# Replacements in a nanobody against EEF1A lysine methyltransferase 4

The target was EEF1A lysine methyltransferase 4, or possibly one domain of it, from a bilaterian animal. The site consisted mostly of loops, with short stretches of helix and strand, and mixed aromatic and aliphatic side chains with charged ones.

Target sequence: MNGTLEIPKDNSRYSDVAYWDARYRQEATYDWLVPYENYAFLLRKHVRQSDRILMLGCGNSPLSELMFRDGFRNVENIDYSAVVIDNMASHCDHCSQMKWHVMDATQLHFPDSSFDVVIEKATLDAMMVRERDPWNLSEATQLQVDLVLREVSRVLRDGGRFVSITFSQPHFRGPLYAKPDFRWSLETHEFGENFHYFYYLMTKGQTLRPEAVFTYRPPVVRRRSHPSRSSESEGEDFLLKISTS

Starting nanobody: EVQLLESGGGEVQPGGSLRLSCAASGFTEDVFFKSWYRQAPGKQREWVSTITFDGGTNYAESVKGRFTISRDNAKNTLYLQMSSLRAEDTAVYYCATATDLRGRPTDVSAYNYWGQGTLVTVKP

All structures and outcomes described here were computed, and none was measured at the bench. Both chains are numbered sequentially, without an antibody numbering scheme.

In the starting model, CDR1 lay against target Asp125 and Val129, CDR2 spanned target Phe167, Phe172 and Phe195, and CDR3 reached the target loop from Tyr30 to Pro35. Each step made replacements in the baseline, the best nanobody up to that point.

## Step 1: Arg104Ile

Arg104Ile, in CDR3, scored far below the starting design. The arginine had rested against target Pro35, whereas the variant could not be placed reliably. A side chain branched close to the backbone may have fitted poorly here, but there were no dependable new contacts to check. Arginine stayed.

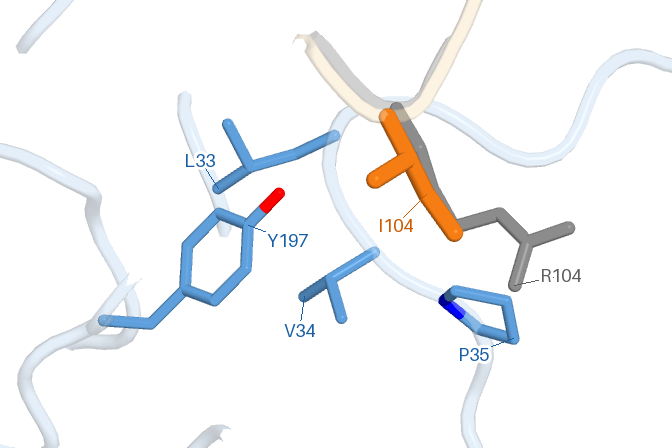
Arg104Ile, with the old side chain in gray, the new one in orange, and target Leu33, Val34, Pro35 and Tyr197 in blue. Here and below, any dashes link polar atoms that lie close in one sampled model; only those that persist from model to model count as bonds in the text.

## Step 2: Phe53Ser

With Phe53Ser in CDR2, predicted affinity was lower. The ring had lain against target Glu131 and Phe172, and the variant's pose was uncertain. Serine probably offered too little surface to replace that packing, and the baseline was unchanged.

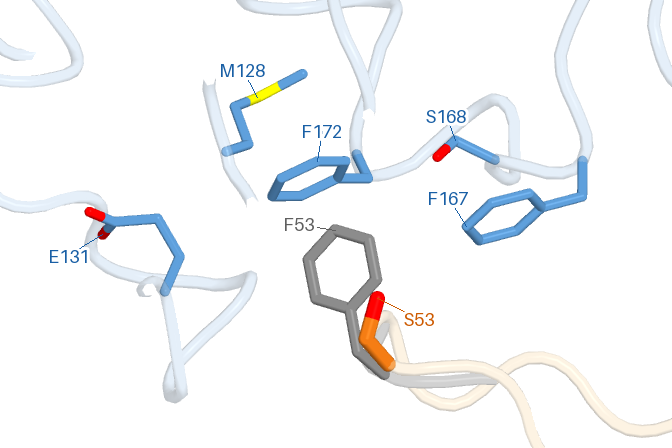
Phe53Ser, superimposed on the earlier pose, near target Glu131, Phe167 and Phe172.

## Step 3: Arg104Leu

Arg104Leu was predicted to bind worse than the starting design and was set aside. Again, no trustworthy pose showed what became of the contact with target Pro35. Together with the isoleucine result, this suggested that hydrophobicity alone was not enough at this position.

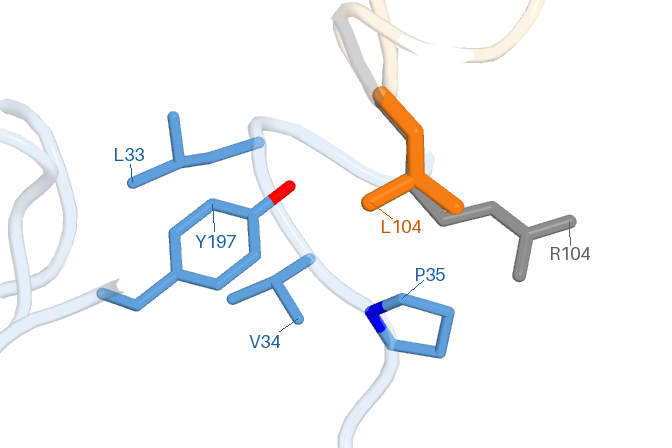
Arg104Leu, superimposed on the earlier pose, beside target Val34, Pro35 and Tyr197.

## Step 4: Phe53Tyr and Arg104Met

Together, Phe53Tyr and Arg104Met were predicted to stabilize the complex, and both entered the baseline. The pose shifted. Where phenylalanine had touched target Glu131 and Phe172, tyrosine settled against Met128, Val129 and Phe167 and hydrogen-bonded to Asp125. A ring tipped with a hydroxyl suits such a hydrophobic patch with a carboxylate at its edge.

Binder Met104 kept the contact with target Pro35 and added Val34. Both it and binder Leu101 formed main-chain hydrogen bonds with target Leu33, while binder Asp54 lost its bond to the backbone of target Gln169. This step alone could not divide the credit between the replacements.

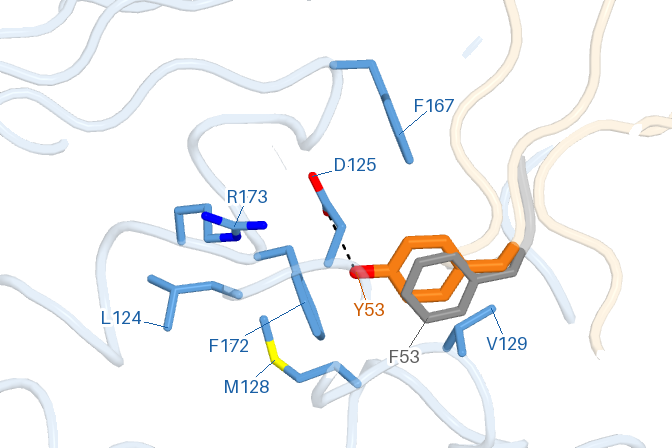
Phe53Tyr, with the old binder superimposed on the new pose, among target Asp125, Met128, Val129 and Phe167.

## Step 5: Glu29Arg

The CDR1 replacement Glu29Arg was expected to hurt binding and was not kept. Glutamate had made no consistent contact, while arginine reached target Asn11 in a shifted pose. That added contact did not explain the loss.

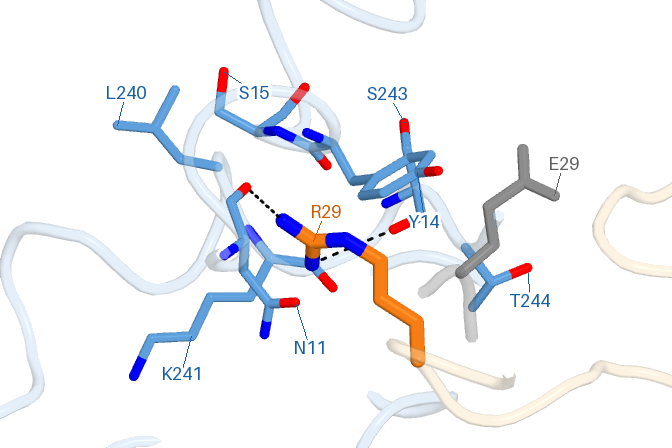
Glu29Arg, with the old binder superimposed on the new pose, near target Asn11, Tyr14 and Ser15.

## Step 6: Asn58Gln

Predicted affinity was higher with Asn58Gln in CDR2, and this variant became the baseline. Glutamine preserved the packing against target Phe195 and the hydrogen bond to the His196 backbone, and it added packing against His196. The extra methylene plausibly let the same amide chemistry cover more surface.

As the pose adjusted, binder Leu101 gained packing against target Leu33. Binder Thr52 left target Phe195, and binder Glu61 and Met104 lost their backbone bonds to target Asn194 and Leu33, respectively.

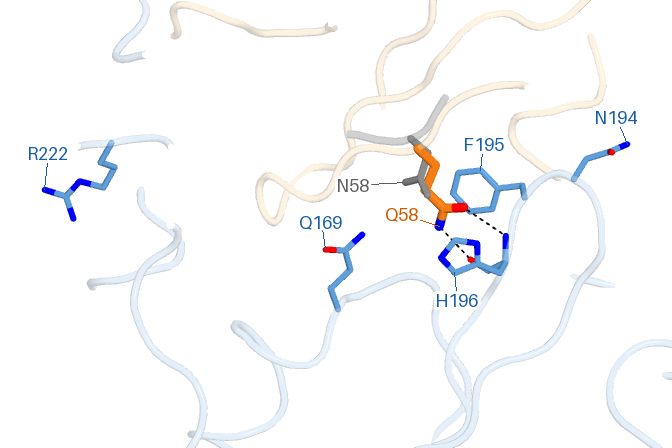
Asn58Gln beside target Asn194, Phe195 and His196.

## Step 7: Tyr53Phe

The reversion Tyr53Phe was predicted to destabilize the complex considerably. In a shifted pose, phenylalanine still touched target Asp125, Met128, Val129 and Phe167. It lacked the baseline tyrosine's hydrogen bonds to target Asp125 and Ser168, and its contact with Phe172. Since only the hydroxyl had been removed, this was good evidence that its hydrogen bonding mattered. Tyrosine was retained.

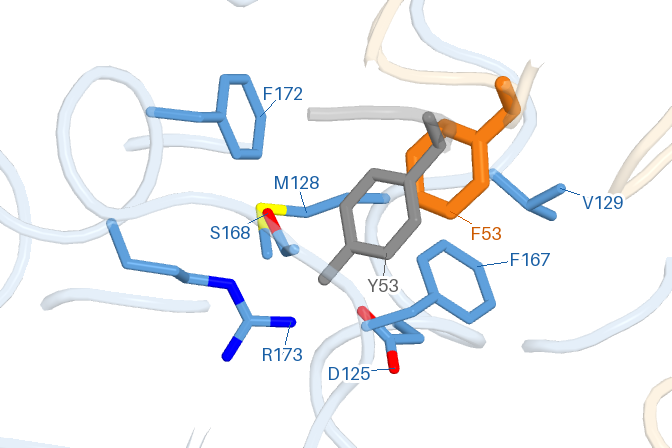
Tyr53Phe among target Asp125, Met128, Phe167 and Ser168.

## Step 8: Asp54Pro

Asp54Pro, in CDR2, scored far below the baseline and was dropped. Aspartate had touched target Ser168 and Phe172 and hydrogen-bonded to the Gln169 backbone. Proline offered only packing, against target Pro134, Phe167 and Phe172.

The nanobody also moved, so that CDR1 gained backbone bonds to target Lys9 and Asp10, while binder Asp30 lost its contacts with target Val129 and Arg130. The missing polar group, proline's constraint on the loop, or both may have been responsible.

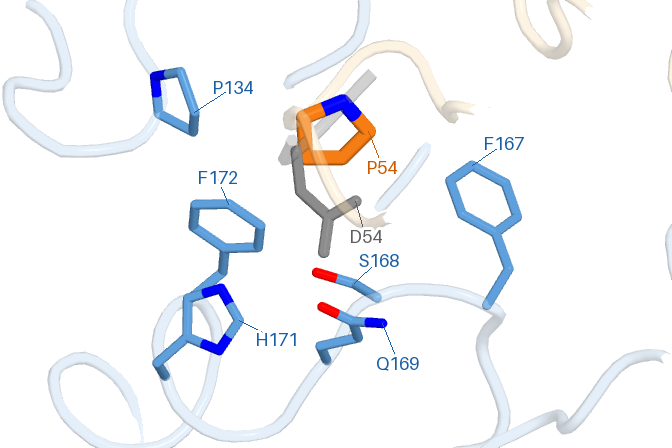
Asp54Pro near target Pro134, Ser168, Gln169 and Phe172.

## Step 9: Thr57Gln and Leu101Trp

Combining Thr57Gln in CDR2 with Leu101Trp in CDR3 gave much lower predicted affinity, so neither was kept. Binder residue 57 only grazed target Gln169 in either form. Tryptophan retained leucine's contacts with target Trp32 and Phe167 and added Ala122 and Asp125, but lost both the packing and the main-chain bond with Leu33. Its bulk may have displaced the loop, although the two replacements were not tested separately.

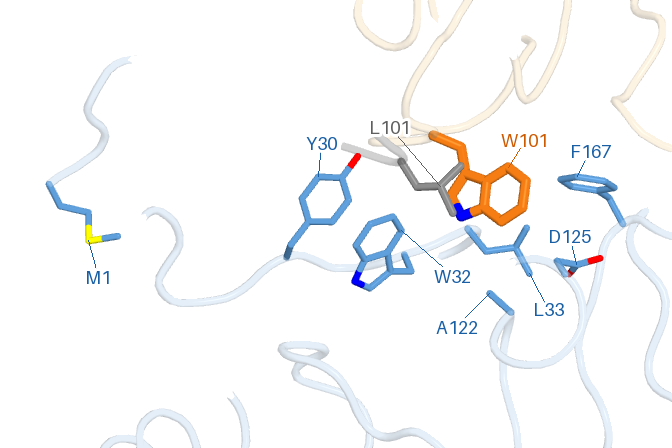
Leu101Trp among target Trp32, Leu33, Ala122, Asp125 and Phe167.

## Step 10: Asp100Trp and Leu101Met

The CDR3 pair Asp100Trp and Leu101Met was predicted to bind worse, leaving the baseline as it was. Tryptophan exchanged aspartate's salt bridge to target Arg23 for packing against Arg23 and Tyr30, while still touching Trp32. Methionine kept the main-chain bond to target Leu33, but traded packing there for Ala122 and Asp125. Losing the charge pair may have contributed, though with two replacements and a shifted pose the cause remained open.

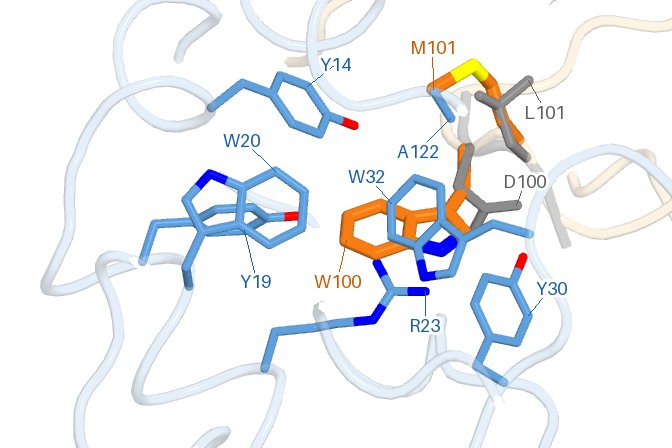
Asp100Trp and Leu101Met near target Arg23, Tyr30, Trp32 and Ala122.

## Step 11: Tyr53Lys and Asp54Ser

Tyr53Lys with Asp54Ser was expected to hurt binding badly, and the pair was discarded. No reliable pose emerged. The replacements removed both the tyrosine that bonded to target Asp125 and the carboxylate that bonded to the backbone of target Gln169. Either loss could have unsettled CDR2.

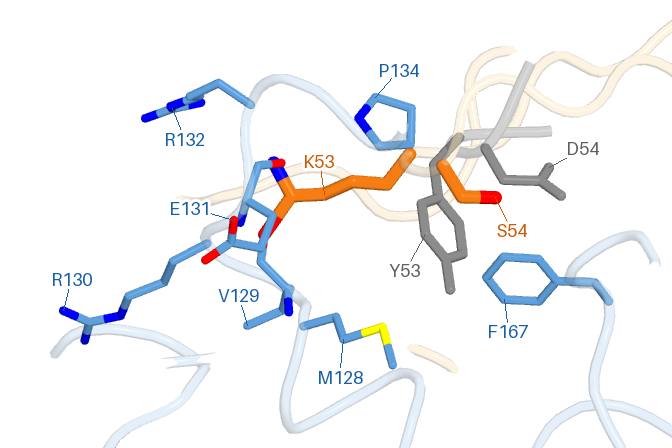
Tyr53Lys and Asp54Ser with target Met128, Val129, Glu131 and Phe167.

## Step 12: Asp30Pro

Asp30Pro, in CDR1, scored above the baseline and was carried forward. Proline kept the packing against target Val129 and Arg130 while giving up a salt bridge to Arg130. In the adjusted pose, binder Met104 regained its main-chain bond with target Leu33, and binder Asp54 lost packing against target Ser168. Exposed salt bridges often contribute little, and proline may have more than compensated by stiffening the loop in a suitable shape.

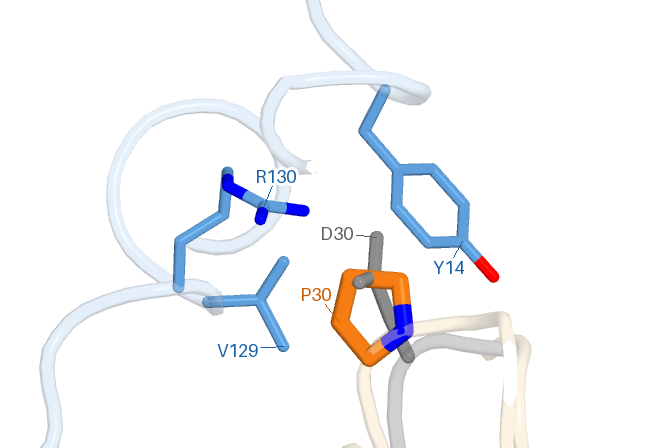
Asp30Pro beside target Tyr14, Val129 and Arg130.

## Step 13: Met104Ile

Predicted affinity was far lower with Met104Ile, so methionine stayed. Isoleucine still touched target Val34 and Tyr197, but the pose moved, and both the Pro35 contact and the main-chain bond to Leu33 disappeared. Read alongside steps 1 and 3, this suggested a preference for a long, flexible, unbranched side chain, a shape shared by methionine and the original arginine.

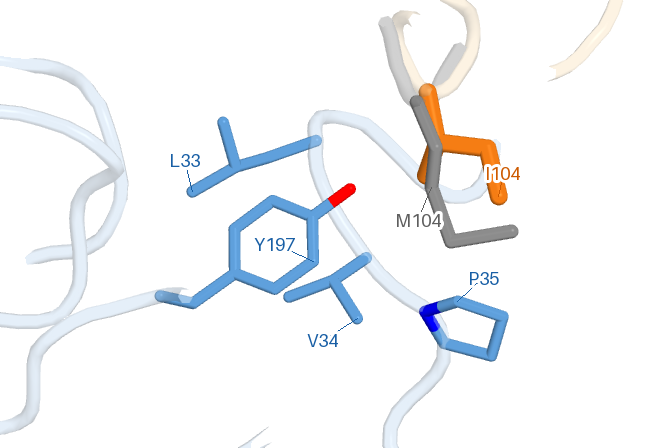
Met104Ile beside target Leu33, Val34, Pro35 and Tyr197.

## Step 14: Tyr53Trp and Met104Pro

A variant carrying Tyr53Trp and Met104Pro was predicted to bind much worse and was not adopted. Tryptophan remained on the hydrophobic patch and reached target Pro134, but lost the hydrogen bond to Asp125. Proline, which has no backbone NH to donate, lost the bond to target Leu33 and touched only Trp32. Either replacement could have accounted for the drop.

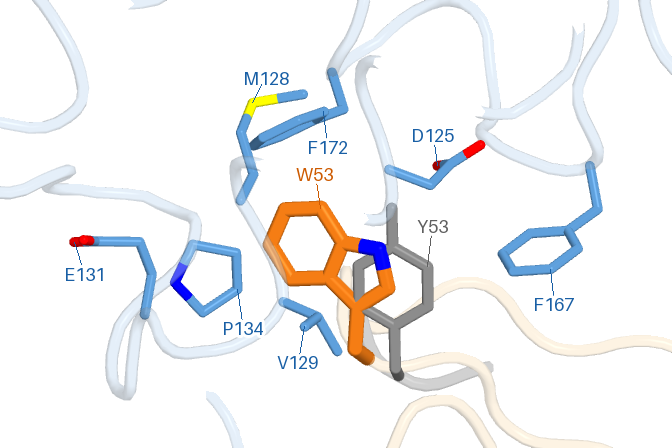
Tyr53Trp among target Asp125, Met128, Val129, Pro134 and Phe167.

## The design with Asp30Pro, Phe53Tyr, Asn58Gln and Arg104Met

The best design was the baseline set in step 12. It scored far above the starting nanobody, and its interface was modelled with confidence.

Final nanobody: EVQLLESGGGEVQPGGSLRLSCAASGFTEPVFFKSWYRQAPGKQREWVSTITYDGGTQYAESVKGRFTISRDNAKNTLYLQMSSLRAEDTAVYYCATATDLRGMPTDVSAYNYWGQGTLVTVKP

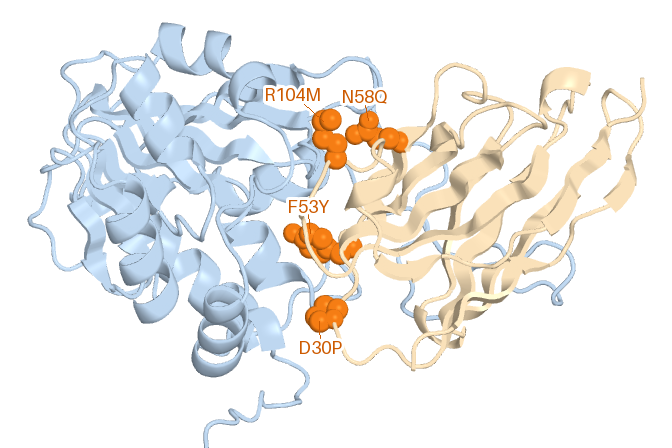
The whole final complex, with the target in pale blue, the binder in pale orange, and side chains that differ from the start as orange spheres.

The predictions favored a binder that surrounded target Phe167, here with Phe33, Thr52, Tyr53 and Leu101, and covered target Phe195, here with Trp47, Thr50, Gln58 and Pro105. The clearest preferences were for tyrosine at binder position 53, combining ring packing with a hydrogen bond to target Asp125, and for unbranched methionine at position 104, lying along target Leu33 to Pro35. The longer amide of glutamine was preferred at binder position 58, and rigid proline at 30.

The predictions argued against removing the hydroxyl at binder position 53, branching at 104, proline at 54 and arginine at 29. More tentatively, since the evidence came from paired replacements, they favored keeping binder Asp100 and Leu101 and avoiding tryptophan at either position.